The target is a TNase-like domain-containing protein from Gemmatimonadota.

Target sequence: MRTVLMLGLSLSASASAIRAQTDTIPTPPTEALIEQGPAEPIRETSACTVQRIIDGDTIECAVVGRVRLIGMDTPELSQEPYGALAAEALAVLAPVGSRVELERDVELRDQYDRMLAYVWIDGLQVNWVLVRQGWALLATYPPNVQYVDWYTEAQRRAREDGVGLWAVGGFDCPPADRRRGRCD

Starting binder sequence: MTRAFIRYFMRRTFRAMSSGDEREVKELLKEVETFMEIFDLDQQEKLFLEILIRAMRKWLERREQ

This is the structural model for those sequences.
């Protein structure tokens, strides 16, 4: 990297370009990374120990309390067997007793005082894996949009491959529509 | 995640659980475990099949009375 070239034109322009780079959402990954998921966190992380799996998109962490996995949505536990399957998927990916890293986005907590995070363990982003394997749908709630392009592509591939709940009609009534009574 | 066994095991697991067929769930659980011992699987495939195994074990536990 030759920052020297930018300095030759204008120091103000170089500083502005660097700051603009750090404020922008990264472009979607190259094809080589699309099936591996995000490689590492972009934003600040903190750690916790998983105490309990609440459902397919919620864990309870020691000290921290409830953590909602953002950017995605899983079937409600009452929507059997889909909700139970999604909960077991989360239980394998972020096992009770494991240490995970919680990556923040812009909004840190929801109206229920749950921490909002992307969850990382052993170099894997759990949120992405849940979408890519067909246990979760993309669910975007601004301003928390850091990985939208990743989850959009992951969902498209999961659906095309017919994996997870896509194989069994488990998203014929998406979680949001189910909560609103729109699938009867 | 494109290999045919992924969809095949998912559908069999779903059908066995939805029908309440405890014998089929027990047989399928053993089949998936054996499949994982015999075949070379990548990380995502291993995680997916582990999820099915856990789901079947939990399903069987809940039916135990």
């Amino acid at each position: 990297m030759r920052t020297v070239l930018m300095l030759g034109l204008s120091l103000s322009a170089s500083a502005s370009a660097i700051r603009a780079q750090t404020d922008t959402i990264p472009t979607p990954p190259t094809e080589a990374l699309i099936e591996q998921g995000p490689a590492e966190p972009i934003r600040e992380t903190s750690a916790c120990t998983v105490q309990r799996i609440i459902d397919g998109d919620t864990i309870e962490c020691a000290v921290v309390g409830r953590v909602r996995l953002i950017g995605m949505d899983t079937p409600e536990l009452s929507q059997e067997p889909y909700g139970a399957l999604a909960a077991e998927a989360l239980a394998v990916l972020a096992p009770v007793g494991s240490r995970v890293e919680l990556e923040r986005d812009v909004e840190l907590r929801d109206q229920y005082d749950r921490m909002l995070a992307y969850v990382w363990i052993d170099g894997l982003q759990v949120n992405w894996v849940l979408v890519r394997q067909g246990w979760a749908l993309l669910a975007t709630y601004p301003p928390n949009v850091q990985y939208v392009d990743w989850y959009t592509e992951a969902q498209r591939r999961a659906r095309e491959d017919g994996v997870g709940l896509w194989a069994v009609g488990g998203f014929d009534c998406p979680p949001a529509d189910r909560r609103r009574g729109r699938c009867d | 995640m494109t290999r045919a066994f992924i969809r095949y095991f998912m559908r069999r697991t779903f059908r066995a659980m939805s029908s309440g067929d405890e014998r089929e769930v027990k047989e399928l659980l053993k089949e998936v475990e054996t499949f994982m011992e015999i075949f070379d699987l990548d990380q995502q495939e291993k995680l997916f099949l582990e999820i099915l195994i856990r789901a079947m074990r939990k399903w069987l536990e809940r039916r135990e009375q």

All structures and binding changes here are computational predictions, not measurements.

## Trial 1: F14W/S18V/A55W

Introduced into the starting design, F14W/S18V/A55W produces a large loss in predicted binding. On binder helix 1, W14 meets the same target residues as F14 (P81, Y82 and V168), while V18 gives up the serine's faint touch on target P81. On helix 3, A55 lies against target E88, but W55 rests on target L85. The binder shifts, and its R7 loses a hydrogen bond to the backbone of target D161. The added bulk may prevent proper seating, though no single substitution can be blamed. The starting design remains the incumbent.

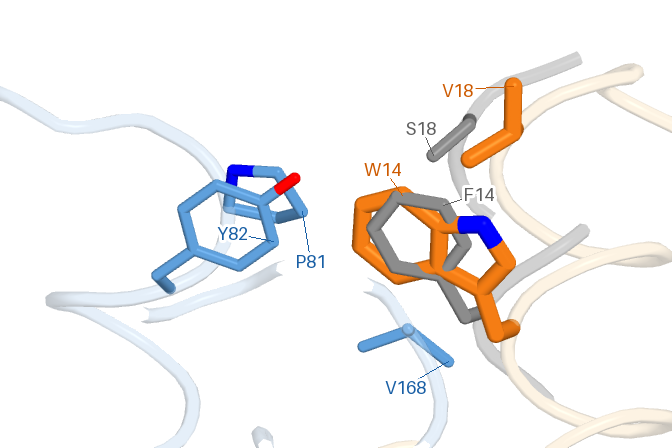
F14W and S18V near target P81, Y82 and V168, with old side chains in gray, new ones in orange and target residues in blue. In every panel, a dashed line is a polar contact in that particular model; the description keeps to bonds found in a majority of the models.

## Trial 2: F48I

Computed for F48I: much weaker binding, so the substitution is dropped. In the incumbent, F48 on helix 3 sits against target Q133, W135 and G164. The variant cannot be placed on the target with confidence, leaving its contacts unknown. A branched aliphatic side chain may suit this site poorly, offering neither a flat ring nor hydrogen bonds.

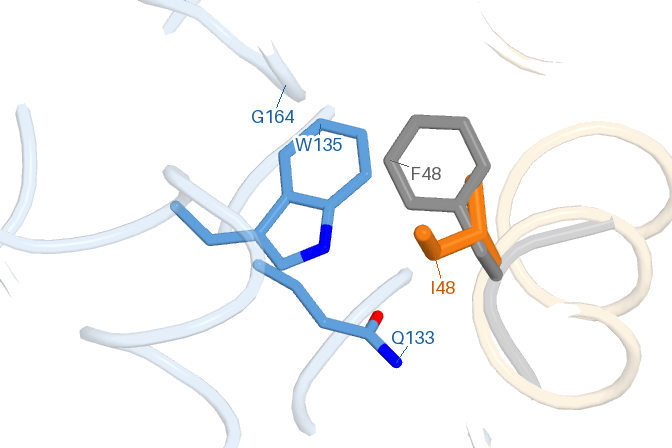
F48I, with the variant laid onto the incumbent's pose, beside target Q133, W135 and G164.

## Trial 3: F14H

Here F14H raises predicted binding, and the variant becomes the incumbent. The histidine on helix 1 keeps the phenylalanine's contacts with target P81 and V168 but not with Y82, and binder M10 loses target L165. These contacts do not explain the gain. One possibility is that a smaller, more polar ring is better suited to this patch.

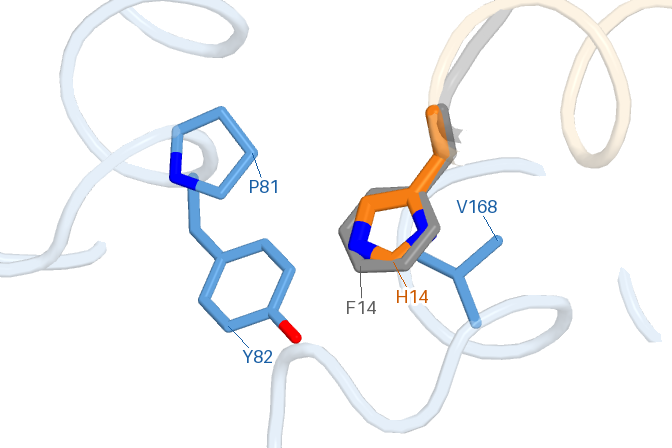
F14H beside target P81, Y82 and V168.

## Trial 4: M17L/W59F

If M17L/W59F is introduced, the prediction is impaired binding, and the incumbent stays. M17 on helix 1 reaches target L85, which the shorter leucine only grazes. Position 59 on helix 3 has no stable target contact with either ring. The cost could come from looser packing at target L85 or from a change within the binder.

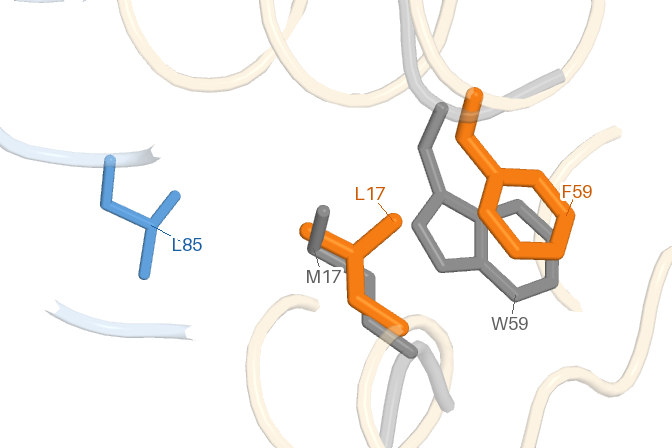
M17L and W59F, shown with target L85.

## Trial 5: I6G

Introduced into the incumbent, I6G produces a large loss in modelled binding and is not kept. I6 on helix 1 rests on target V163, and glycine has no side chain to replace that contact. Binder M17 also parts from target L85. Lost hydrophobic packing and a more flexible helix are plausible costs in this background.

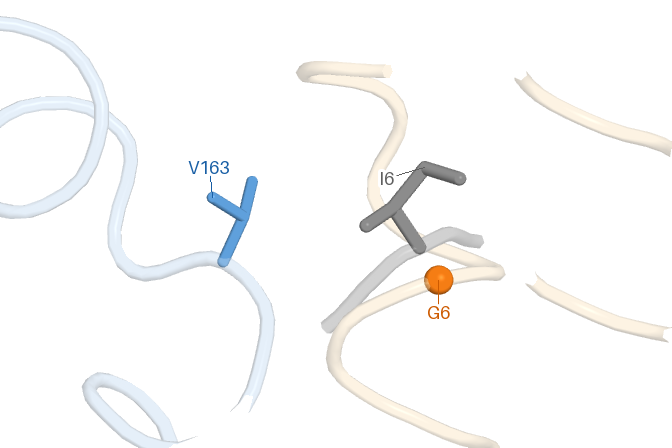
I6G beside target V163.

## Trial 6: M10F/Q44N/E50F

Computed for M10F/Q44N/E50F: much weaker binding, leaving the incumbent in place. F10 on helix 1 retains the methionine's contacts with target W135, G164, A167 and V168 and adds L85 and L165. On helix 3, F50 settles on target V92, which the glutamate only brushes, but the shorter N44 loses the glutamine's hydrogen bonds to target Q133. The pose shifts, taking binder M1 and I6 off target V163. The extra hydrophobic contact apparently fails to offset these losses, although the individual effects cannot be separated.

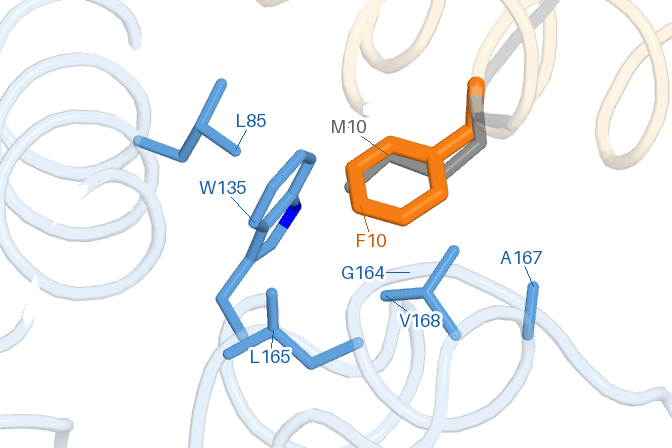
M10F, with the old binder laid onto the new pose, among target L85, W135, G164, L165, A167 and V168.

## Trial 7: I51V

Here I51V keeps predicted binding about steady and is not adopted. The valine on helix 3 holds the isoleucine's contacts with target A89, V92 and W135 and adds E88, suggesting that either branched hydrophobic residue fits. Binder T2 takes over from M1 and I6 at target V163.

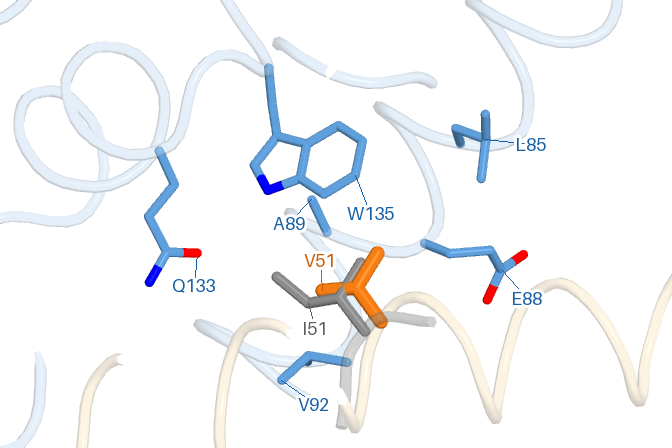
I51V among target L85, E88, A89, V92, Q133 and W135.

## Trial 8: A55L

If A55L is introduced, binding is expected to be severely impaired, so the alanine stays. The leucine on helix 3 keeps target E88 and also reaches L85. Binder M17 loses that same L85, and binder M1 leaves target Q133 and V163. A new salt bridge from binder R3 to target D161 does not rescue the design. Together with trial 1, this suggests that position 55 has little room for a larger side chain.

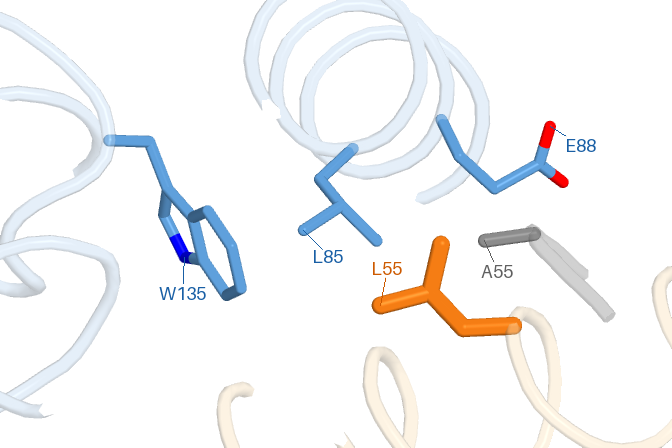
A55L beside target L85, E88 and W135.

## Trial 9: I6G/Q44W/I51V

Introduced into the incumbent, I6G/Q44W/I51V produces a gain in predicted binding, and all three substitutions are carried forward. W44 on helix 3 trades the glutamine's hydrogen bonds to target Q133 for broad packing across target L124, W128, V129 and Q133. V51 adds target L85 and E88 to the isoleucine's contacts, while G6 again loses target V163. Binder F48 also loses its contact with target Q133.

On this same incumbent, I6G alone is strongly unfavorable and I51V alone is neutral. That points to the tryptophan, covering a largely hydrophobic patch, as the likely source of the gain, though Q44W is not tested alone and the substitutions may depend on one another.

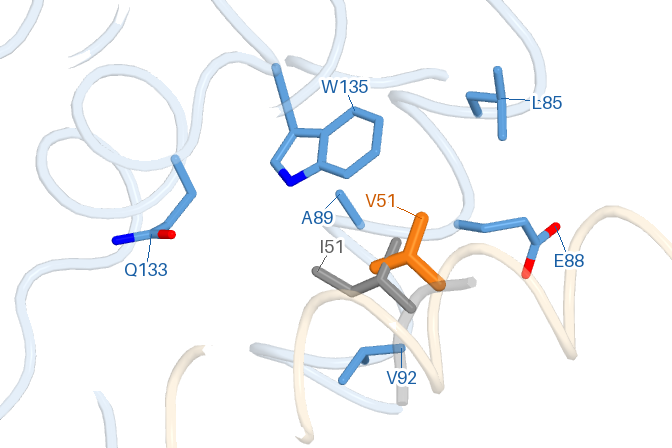
I51V, shown with target L85, E88, A89, V92, Q133 and W135.

## Trial 10: M17L/F48N

Computed for M17L/F48N: tighter binding, making this variant the incumbent. Where F48 lies against target W135, N48 forms hydrogen bonds to both target Q133 and W135. L17 touches target P81, as M17 does in this background, and binder L47 and V51 lose target V92.

An amide can pair with polar groups that the isoleucine of trial 2 cannot, and it may supply target Q133 with a partner now that binder Q44 is gone. This is a plausible explanation, but the gain belongs to the pair of substitutions.

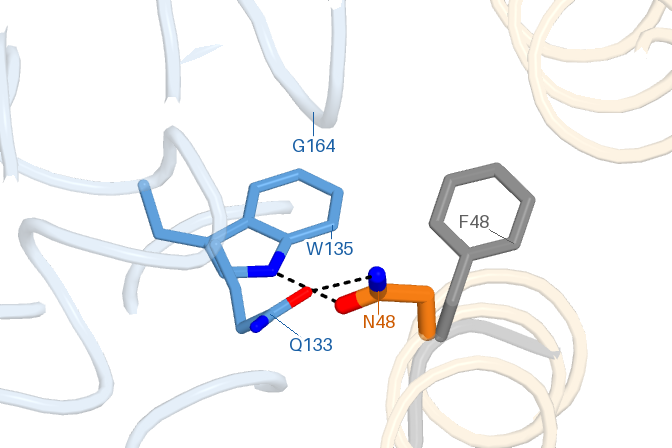
F48N beside target Q133, W135 and G164.

## Trial 11: I38V

Here I38V leaves modelled binding about level, and the incumbent stands. Position 38 is on binder helix 2 and makes no lasting target contact with either side chain, which probably explains why removing a methyl group matters little.

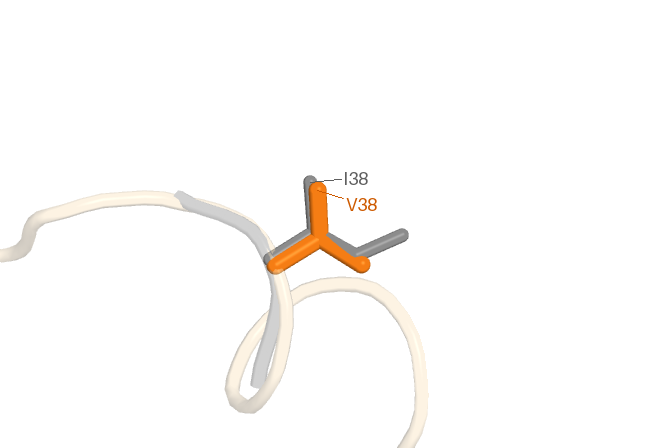
I38V, with no target residue close enough to be drawn.

## Trial 12: R7Y/L47I/A55Q

If R7Y/L47I/A55Q is introduced, the computed verdict is a large impairment, and the set is discarded. The binder adopts a different pose. R7 on helix 1 hydrogen-bonds to the backbone of target D161 and lies along G162 and A167, whereas Y7 sits on target V92 and L93 and bonds to D122. On helix 3, position 47 moves from target L93 to L85 and W135, and position 55 moves from target L85 to E35 and R132. Losing the arginine's anchor, enlarging position 55, or both may undo the earlier arrangement.

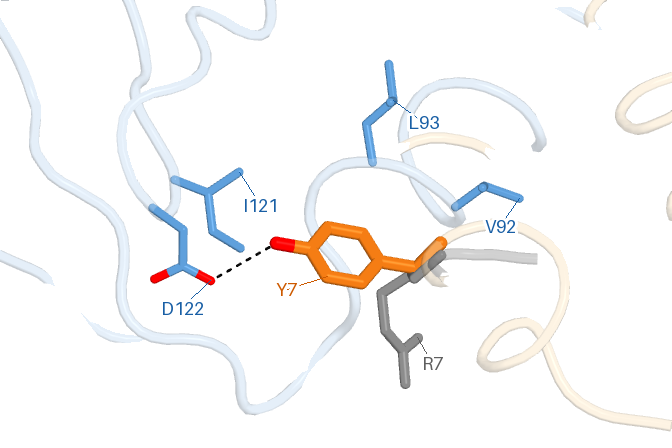
R7Y, with the old binder laid onto the new pose, near target V92, L93, I121 and D122.

## Trial 13: R7K/L47I

Introduced into the incumbent, R7K/L47I produces essentially no net change in predicted binding and is not kept. K7 preserves the hydrogen bond to the backbone of target D161 and the contact with G162, but loses A167. I47 keeps target L93 and adds V92. This tolerance makes L47I a less likely cause of the loss in trial 12.

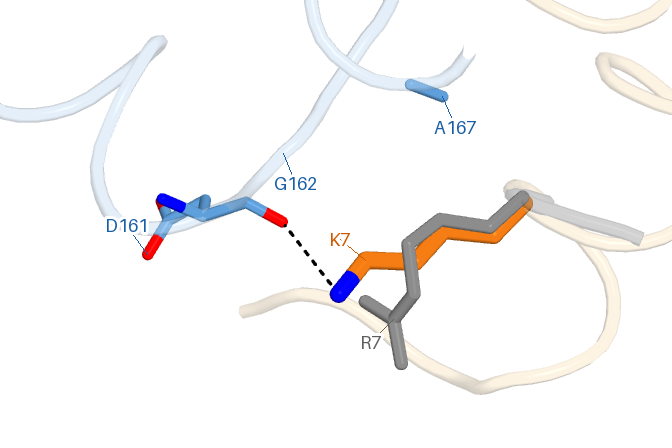
R7K beside target D161, G162 and A167.

## Trial 14: R7K/D40N/E45D

Computed for R7K/D40N/E45D: roughly unaltered binding, with no change of incumbent. K7 touches target G162 but lacks the bond to D161, and binder W44 loses target W128. In a binder loop, N40 gives up a marginal contact with target R2, while position 45 on helix 3 has no steady contact before or after. The hydrogen bond from position 7 thus appears dispensable here.

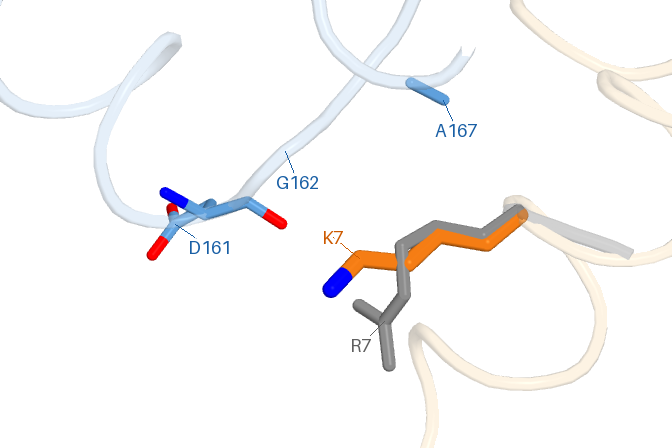
R7K, shown with target D161, G162 and A167.

## Trial 15: R7K

Here R7K alone keeps predicted binding about steady, and the arginine is retained. The lysine bonds to the backbone of target D161 and touches G162, losing only A167. Either long, positively charged side chain seems able to serve this target site.

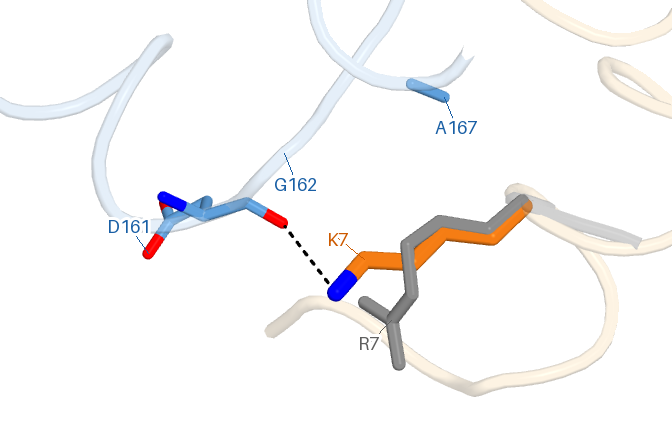
R7K near target D161, G162 and A167.

## Trial 16: L28T

If L28T is introduced, no appreciable change in binding is expected, and the incumbent stays. Neither residue at this helix 2 position engages the target steadily. Binder W44 again loses target W128 without evident cost.

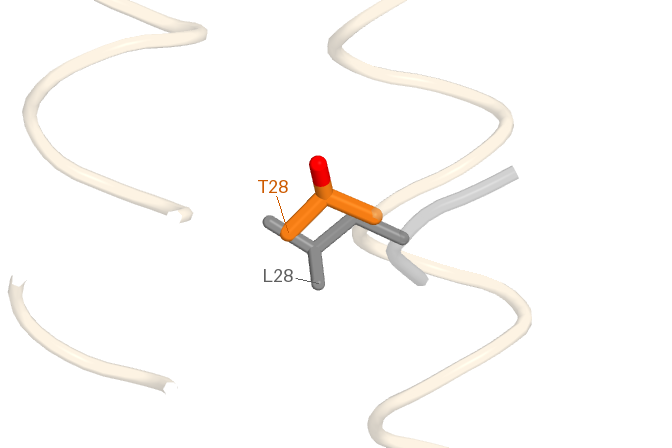
L28T, with no target residue near enough to show.

## Trial 17: R7K/D40N/I53V

Introduced into the incumbent, R7K/D40N/I53V produces about the same computed binding and is not adopted. K7 holds target D161 and G162 as in trial 15, and binder M10 gains target L165. N40 loses the aspartate's faint touch on target R2, and position 53 on helix 3 stays off the interface, consistent with the neutral result.

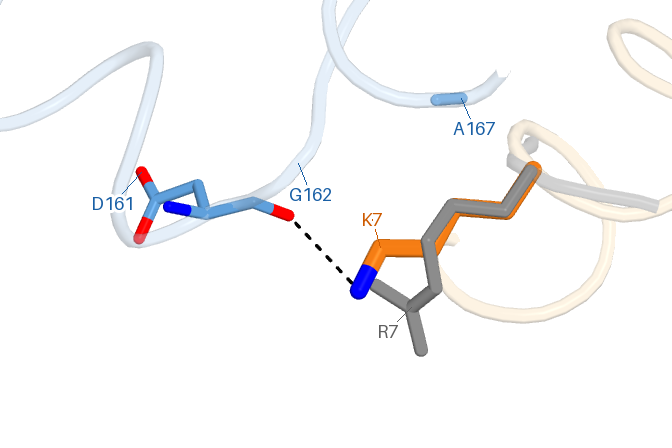
R7K alongside target D161, G162 and A167.

## Trial 18: R7K/E50K

Computed for R7K/E50K: essentially unaltered binding, so neither substitution is kept. K7 again holds target D161 and G162. On helix 3, both E50 and K50 lie against target V92. Since reversing the charge makes little difference, that contact probably uses the side chain's carbon stem.

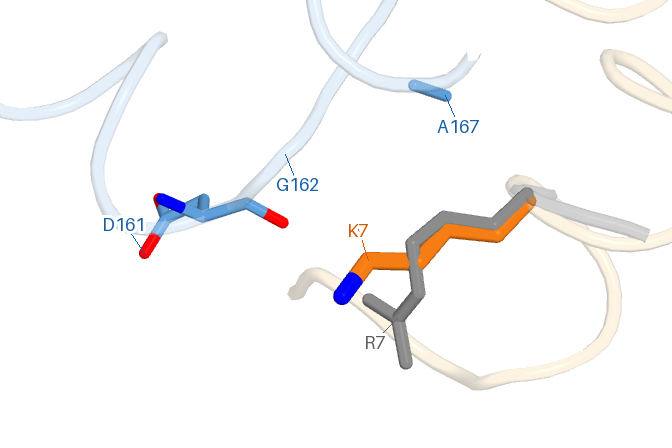
R7K next to target D161, G162 and A167.

## The final design

The overall best is the variant from trial 10, which carries I6G/F14H/M17L/Q44W/F48N/I51V. It is predicted to bind far better than the starting design, and its interface is modelled with confidence.

Final binder sequence: MTRAFGRYFMRRTHRALSSGDEREVKELLKEVETFMEIFDLDQWEKLNLEVLIRAMRKWLERREQ

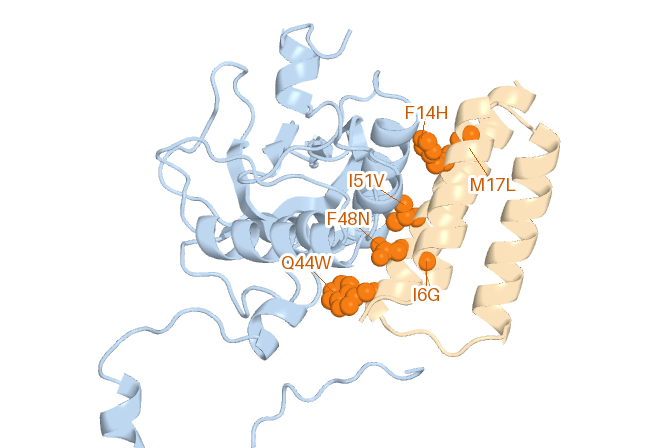
The whole final complex, with the target in pale blue, the binder in pale orange and side chains that differ from the start as orange spheres.

## What the target wants

The predictions favor an interface carried by binder helices 1 and 3. On helix 1, they favor histidine over phenylalanine at position 14, beside target P81, Y82 and V168, where it hydrogen-bonds to Y82 in the final complex. Position 7 accepts arginine or lysine near target D161. Binder M10 covers target W135, G164, A167 and V168, and binder R11 bonds to the backbone of target A167, though neither is varied alone.

On helix 3, the favored combination is tryptophan at 44 over target L124, W128 and V129, asparagine at 48 bonding to target Q133 and W135, a branched hydrophobic residue at 51, and alanine at 55. The support for W44 and N48 comes from combined substitutions. Binder R54 and K58, never varied, form salt bridges with target E88. The tested changes at binder positions 28, 38, 40, 45 and 53 appear tolerated, as do L47I and E50K.

The predictions argue against larger residues at 55, isoleucine at 48, and glycine at 6 without its accompanying substitutions. They also disfavor the combinations that add bulk and move the binder out of its pose, even when those bring new contacts.